# Mutating a minibinder against a thioesterase domain-containing protein

The target is a thioesterase domain-containing protein from an Acidiferrobacteraceae bacterium.

Target sequence, possibly a single domain: MSFETIIKVDKHHIDYLKHLNHVETVRFIEQGRSDWLKMCGLYALGVETIDGPPRYASVVVNINYNYRLECSLGELLRITTKPEHIGNKSYRLRHEMIKPDGSIAFDGQVISVVMDLTTRDIVPVPDCMARHFS

Starting binder: GASVAVRRDPARNRLTIDADFEGLAALDREDLAALRRFGRRVTLRVRDADGEVVVEATPERLLALVAQITRDGRSELPARLLAALRAPPPQ

Co-folded model of the target and the binder:
Amino acid sequence: MSFETIIKVDKHHIDYLKHLNHVETVRFIEQGRSDWLKMCGLYALGVETIDGPPRYASVVVNINYNYRLECSLGELLRITTKPEHIGNKSYRLRHEMIKPDGSIAFDGQVISVVMDLTTRDIVPVPDCMARHFS
Amino acid sequence: GASVAVRRDPARNRLTIDADFEGLAALDREDLAALRRFGRRVTLRVRDADGEVVVEATPERLLALVAQITRDGRSELPARLLAALRAPPPQ
Repeated sequence: MSFETIIKVDKHHIDYLKHLNHVETVRFIEQGRSDWLKMCGLYALGVETIDGPPRYASVVVNINYNYRLECSLGELLRITTKPEHIGNKSYRLRHEMIKPDGSIAFDGQVISVVMDLTTRDIVPVPDCMARHFS
Repeated sequence: GASVAVRRDPARNRLTIDADFEGLAALDREDLAALRRFGRRVTLRVRDADGEVVVEATPERLLALVAQITRDGRSELPARLLAALRAPPPQ
């Protein structure tokens, strides 16, 4: 199963050069990662109420990001999130940001751990996430 | 193998699933429960004998459809898919 988040470049994302700001790009990637984690059920794991605070959080420990092409106002961008590698207490996701013409404007890897917010311990990657790795 | 692509549009609070028959039939209960976390509005795009079928369904109806396809096999999938997607949701 592949997973994407769609974000349109709006006026407040644009810098003086009339292109998507590199900090806003990171926010788009973070939205894609957050949507993927929500799909896995991380934020619902161990929660007693539907709208209660999450018990577990993903914590980023390493980022490798590559900015390849500029993105313009009005472009509809596809942010992909792929499970790439899983360790005992860490995991790696790959992201791509794809322009309407299919070209890749950004790609990167994010290494993360899962923290139990009650104990503040780093825990093994939960089964609800682990099932998405091959 | 089976082709399933999930697309989230957070600005519109929408979820789109693009699948072929094999991809749709291969979704399990955990996959469908995962998709339900994005709310009750799911746009399903599935390929059948007459082209692409695009309908709005609840995750619960999608789960029922997959279970029905798995039970009855692939030979009846196009007609059964359209009938299931057009049926009123259960109360």

All structures and binding changes described here are computed, and none has been measured.

## 1. A5->V/V6->A/R8->E

With binder mutations A5->V/V6->A/R8->E, computed binding drops steeply from the starting baseline, and no reliable complex emerges. In the baseline, binder A5 only grazes the target, while V6 and R8 pair their strand with the backbone of target S2, E4 and I6. Alanine probably loses V6's packing on target M1 and F3, and glutamate may repel target D35.

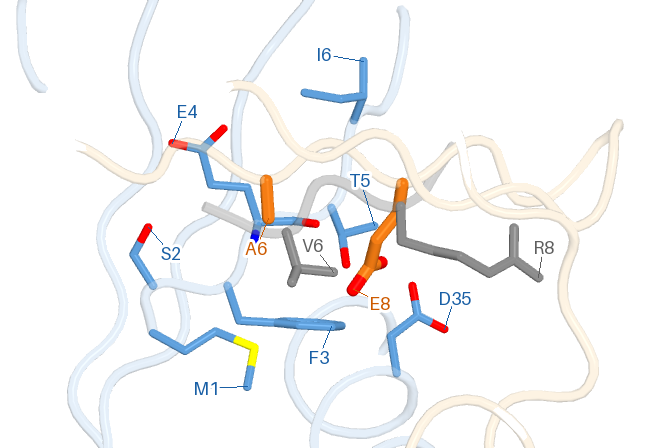
R8->E and V6->A on the baseline pose, with old side chains gray, new ones orange and target residues, including F3 and D35, blue. Dashes in these pictures mark polar contacts in a single prediction; a bond that most other predictions lack is treated as absent in the text.

## 2. V4->M/R7->F/R8->Q

Predicted affinity is much lower for V4->M/R7->F/R8->Q. The mutant has no dependable pose, so the clues come from the baseline, where V4 rests on target M1, R7 forms a salt bridge with target E4, and R8 lies against target D35. Removing both positive charges plausibly suits this acidic patch poorly.

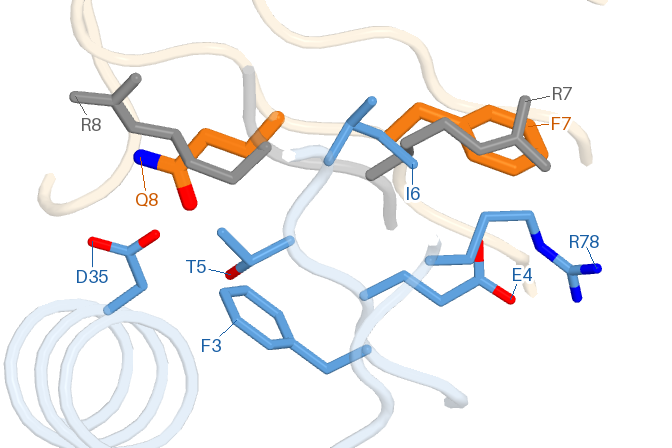
R8->Q and R7->F on the baseline pose, with target E4, I6, D35 and R78.

## 3. V4->S/R8->E/D31->E/F38->Q

The modelled interface deteriorates badly with V4->S/R8->E/D31->E/F38->Q, leaving the binder's placement uncertain. Baseline F38 packs against target F3, D35, K38 and M39, and polar replacements here and at V4 probably sacrifice hydrophobic contact. Binder E31 keeps the charge that paired with target R131, but E8 again risks repulsion.

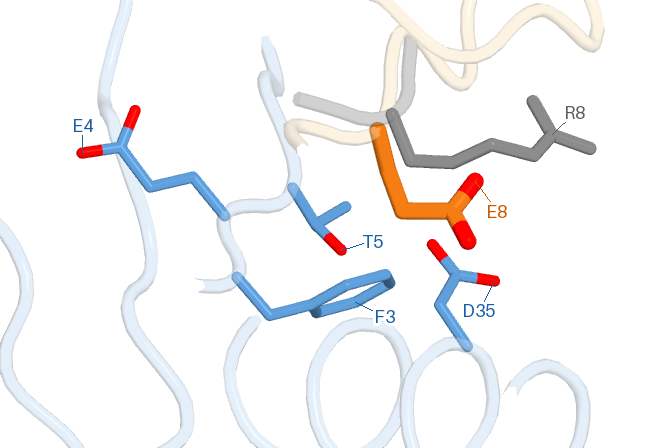
R8->E on the baseline pose, near target E4 and D35.

## 4. V6->H/R7->N/R8->A/R37->D

V6->H/R7->N/R8->A/R37->D sends computed binding far down, with no trustworthy pose. The binder strand gives up a hydrophobic valine and both arginines facing target acids. Binder R37, which hydrogen-bonded to the backbone of target M39, also reverses charge. Any of these could contribute.

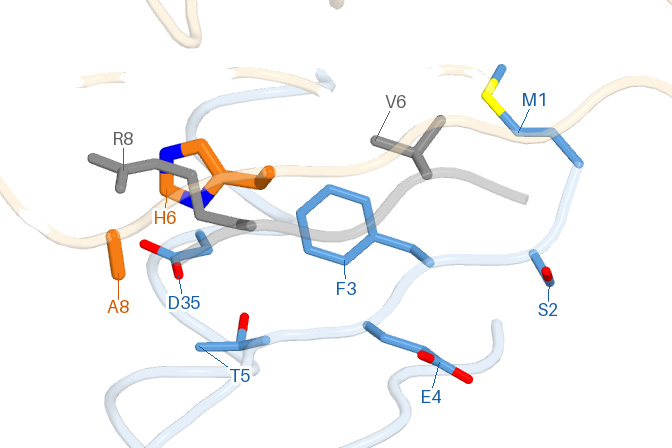
R8->A and V6->H on the baseline pose, beside target M1, F3 and D35.

## 5. V4->N/P10->V/R37->K/F38->Y

For V4->N/P10->V/R37->K/F38->Y, predicted affinity is far lower and the docking is unresolved. Baseline P10 touches target T5 and Q31, while V4 and F38 meet target M1 and M39 respectively. Added polarity beside those methionines may be costly, though the four effects cannot be separated.

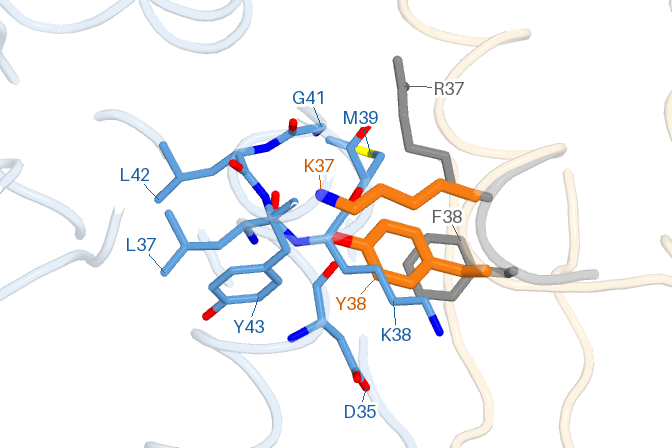
F38->Y and R37->K on the baseline pose, with target K38, M39 and G41.

## 6. D28->Y/A34->V

Computed binding falls sharply with D28->Y/A34->V, and the model settles on no clear complex. Tyrosine cannot reproduce D28's salt bridge to target R131. Branched valine may also crowd target M39, where the smaller A34 fitted.

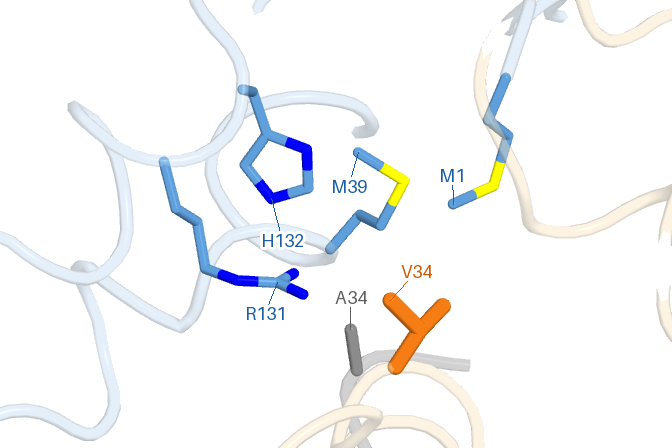
A34->V on the baseline pose, near target M39 and R131.

## 7. A34->F/F38->Y

A34->F/F38->Y makes the modelled interface deteriorate severely, with no convincing bound arrangement. Both original side chains lean on target M39, so a new ring and an added hydroxyl could overfill that space. The starting design remains the baseline.

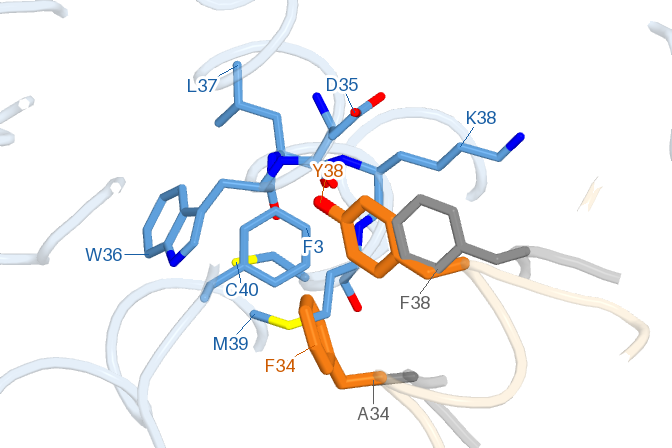
F38->Y and A34->F on the baseline pose, around target D35, K38 and M39.

## 8. S3->E/A34->S

With S3->E/A34->S, predicted affinity is higher, and both mutations enter the baseline. Binder position 3 has no lasting target contact before or after, while S34 keeps alanine's packing on target M39. Elsewhere, binder R7 gains packing on target E4, and binder R36 reaches target I50 and forms a salt bridge with target D51. These indirect gains may explain the result, but neither mutation can be credited alone.

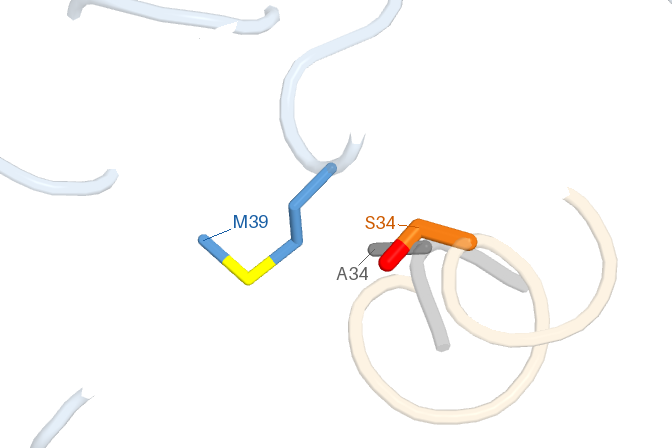
A34->S beside target M39.

## 9. R8->S/L27->F/R37->S

Computed binding goes down for R8->S/L27->F/R37->S. Binder S8 preserves the strand pairing and hydrogen-bonds to target D35, and F27 gains packing on target M39. However, shortening R37 removes its salt bridge to target D51, and binder R36 lets go of target I50 and D51. The losses apparently outweigh the additions.

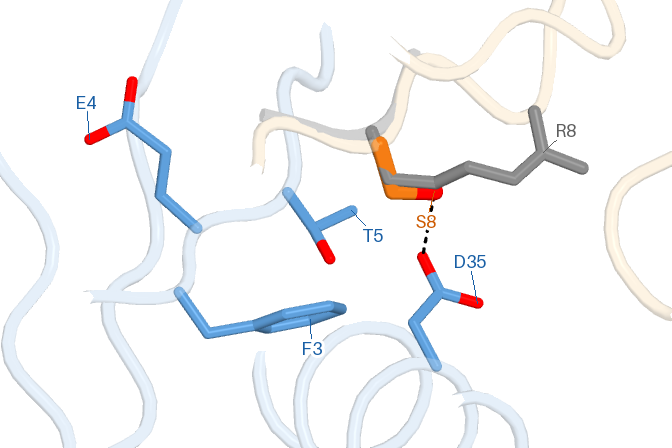
R8->S with target E4, T5 and D35.

## 10. V4->M/P10->I/L65->I

V4->M/P10->I/L65->I lowers predicted affinity. Binder M4 makes the same contacts as valine, and position 65 stays off the interface. Unlike proline, I10 has a backbone NH, and it gains a backbone hydrogen bond with target I6 along with packing on target I7. The cost may lie in the binder helix, where R36 loses target I50 and D51, and R37 loses its hydrogen bond to target M39.

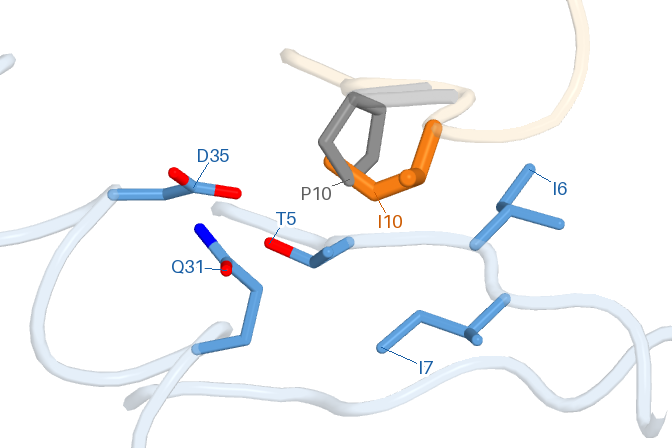
P10->I among target T5, I6, I7 and Q31.

## 11. R8->L/L27->F/E30->K

The modelled interface deteriorates under R8->L/L27->F/E30->K. Binder L8 retains the backbone pairing, and F27 settles against target M1. Reversing E30's charge breaks its salt bridge with target R131, a likely penalty. Binder V4 and P10 also lose packing, and R36 loses its bridge to target D51.

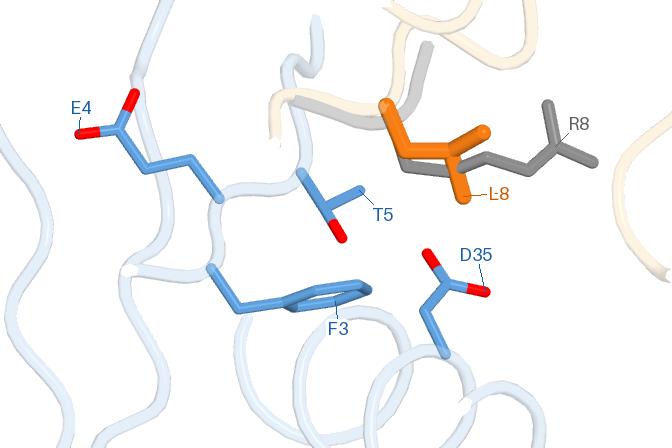
R8->L near target E4, T5 and D35.

## 12. P10->I/A26->L/D31->L

Computed binding goes up with P10->I/A26->L/D31->L, which becomes the baseline. Binder I10 again adds the backbone bond to target I6 and packing on target I7, while L26 just brushes target M1. L31 gives up aspartate's salt bridge to target R131 but touches both target M1 and M39, a greasy pair that should suit leucine. Since P10->I also appeared in mutant 10, the accompanying mutations evidently matter.

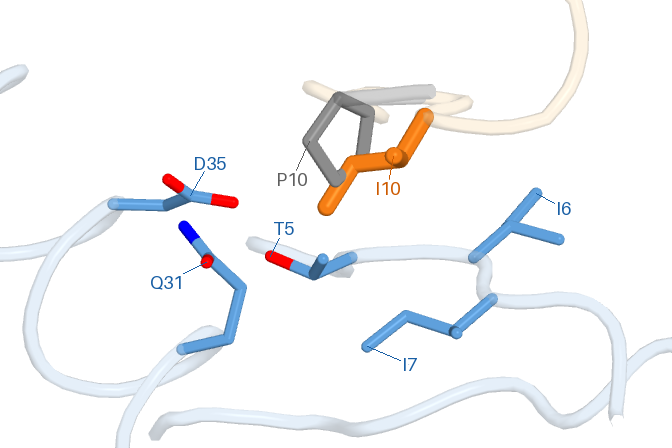
P10->I alongside target T5, I6, I7 and Q31.

## 13. R8->H/E30->K/R37->I/F38->Y

Predicted affinity is lower with R8->H/E30->K/R37->I/F38->Y. Binder R8, E30 and R37 had formed salt bridges with target D35, R131 and D51 respectively, and their replacements form none. New hydrogen bonds from H8 and Y38 to target D35, and packing of I37 on target I50, seem insufficient compensation.

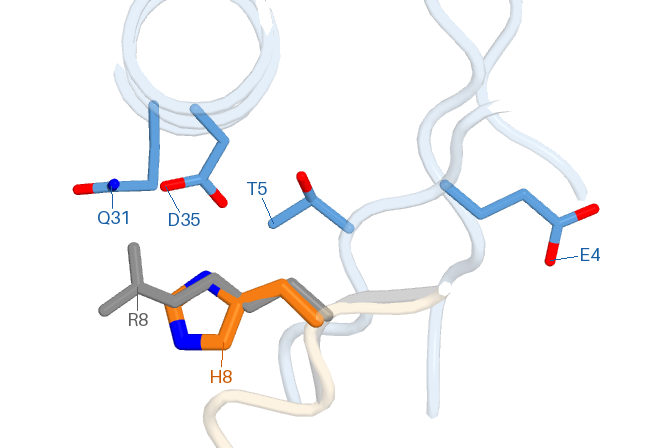
R8->H with target E4, Q31 and D35.

## 14. A11->V/L26->G

A11->V/L26->G brings computed binding down. Binder V11 packs against target I7 and K8, where alanine made only glancing contact with that strand, and G26 loses a faint touch on target M1. The contacts do not explain the decline, though flexible glycine might destabilize the binder's first helix.

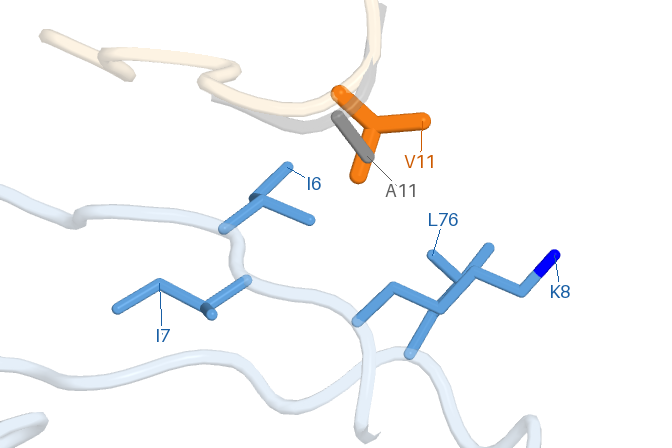
A11->V beside target I6, I7, K8 and L76.

## 15. V4->A/A5->V/R37->S/D50->R

The modelled interface improves with V4->A/A5->V/R37->S/D50->R, and all four carry forward. Binder A4 keeps valine's contacts, while V5, a good strand former, now packs on target S2 and E4. S37 loses arginine's contacts with target Y43 and D51 but hydrogen-bonds through its backbone to target K38. Binder position 50 remains out of contact. Better strand packing is a plausible cause, although A5->V and R37->S each appeared earlier in a losing combination.

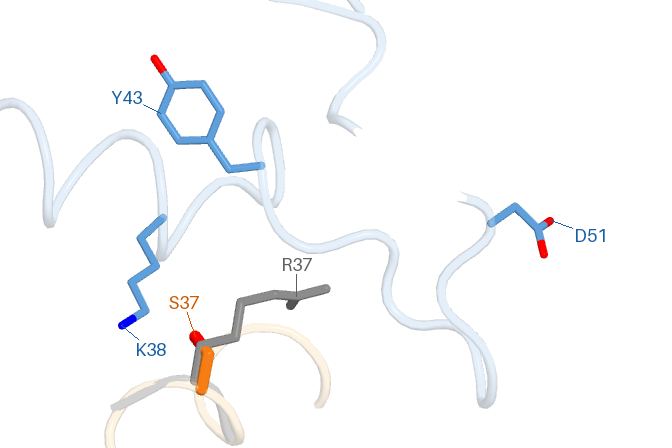
R37->S with target K38, Y43 and D51.

## 16. S34->D/F38->L

For S34->D/F38->L, predicted affinity is lower. Binder D34 touches target M39 and G41 but loses serine's hydrogen bond to the M39 backbone, presumably because a carboxylate cannot donate one. L38 keeps phenylalanine's partners and adds target F3, so the contacts show no obvious cost there.

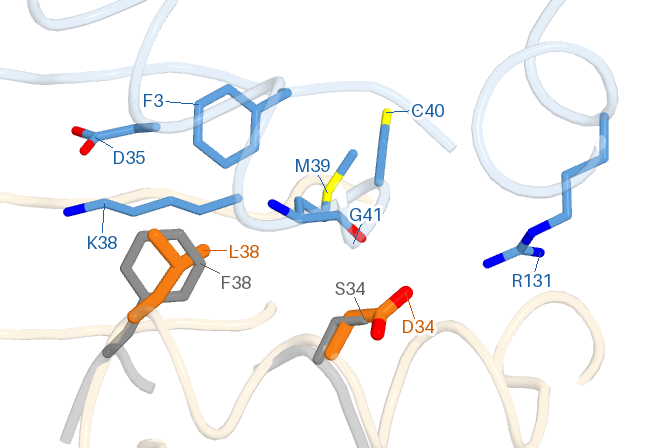
F38->L and S34->D near target F3, K38, M39 and G41.

## What the predictions favor

The best design is mutant 15, which also inherits the mutations of mutants 8 and 12. Its interface is confidently modelled, and its predicted affinity is far higher than the starting binder's.

Final binder: GAEAVVRRDIARNRLTIDADFEGLALLDRELLASLRSFGRRVTLRVRDARGEVVVEATPERLLALVAQITRDGRSELPARLLAALRAPPPQ

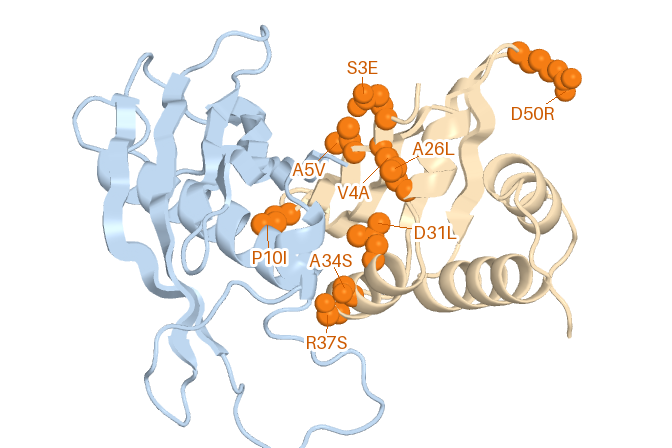
The final complex, with the target pale blue, the binder pale orange and side chains that differ from the start as orange spheres.

The predictions favor a binder whose residues 4 to 11 run along the target strand, bonding to the backbone of target S2, E4 and I6. The preferred combination has alanine at 4, valines at 5 and 6, arginines at 7 and 8 facing target E4 and D35, and isoleucine at 10 against target I7.

Beside that strand, binder L26, L31 and F38 give hydrophobic cover to target M1 and M39. A small hydrogen-bond donor suits binder position 34, and acidic D28 and E30 pair with target R131. The original charges at binder positions 31 and 37 appear dispensable.

Because no mutation was tested alone, the cautions are inferences. The predictions argue against replacing binder R8 or F38, removing the acids at 28 and 30, or putting bulk or negative charge at 34.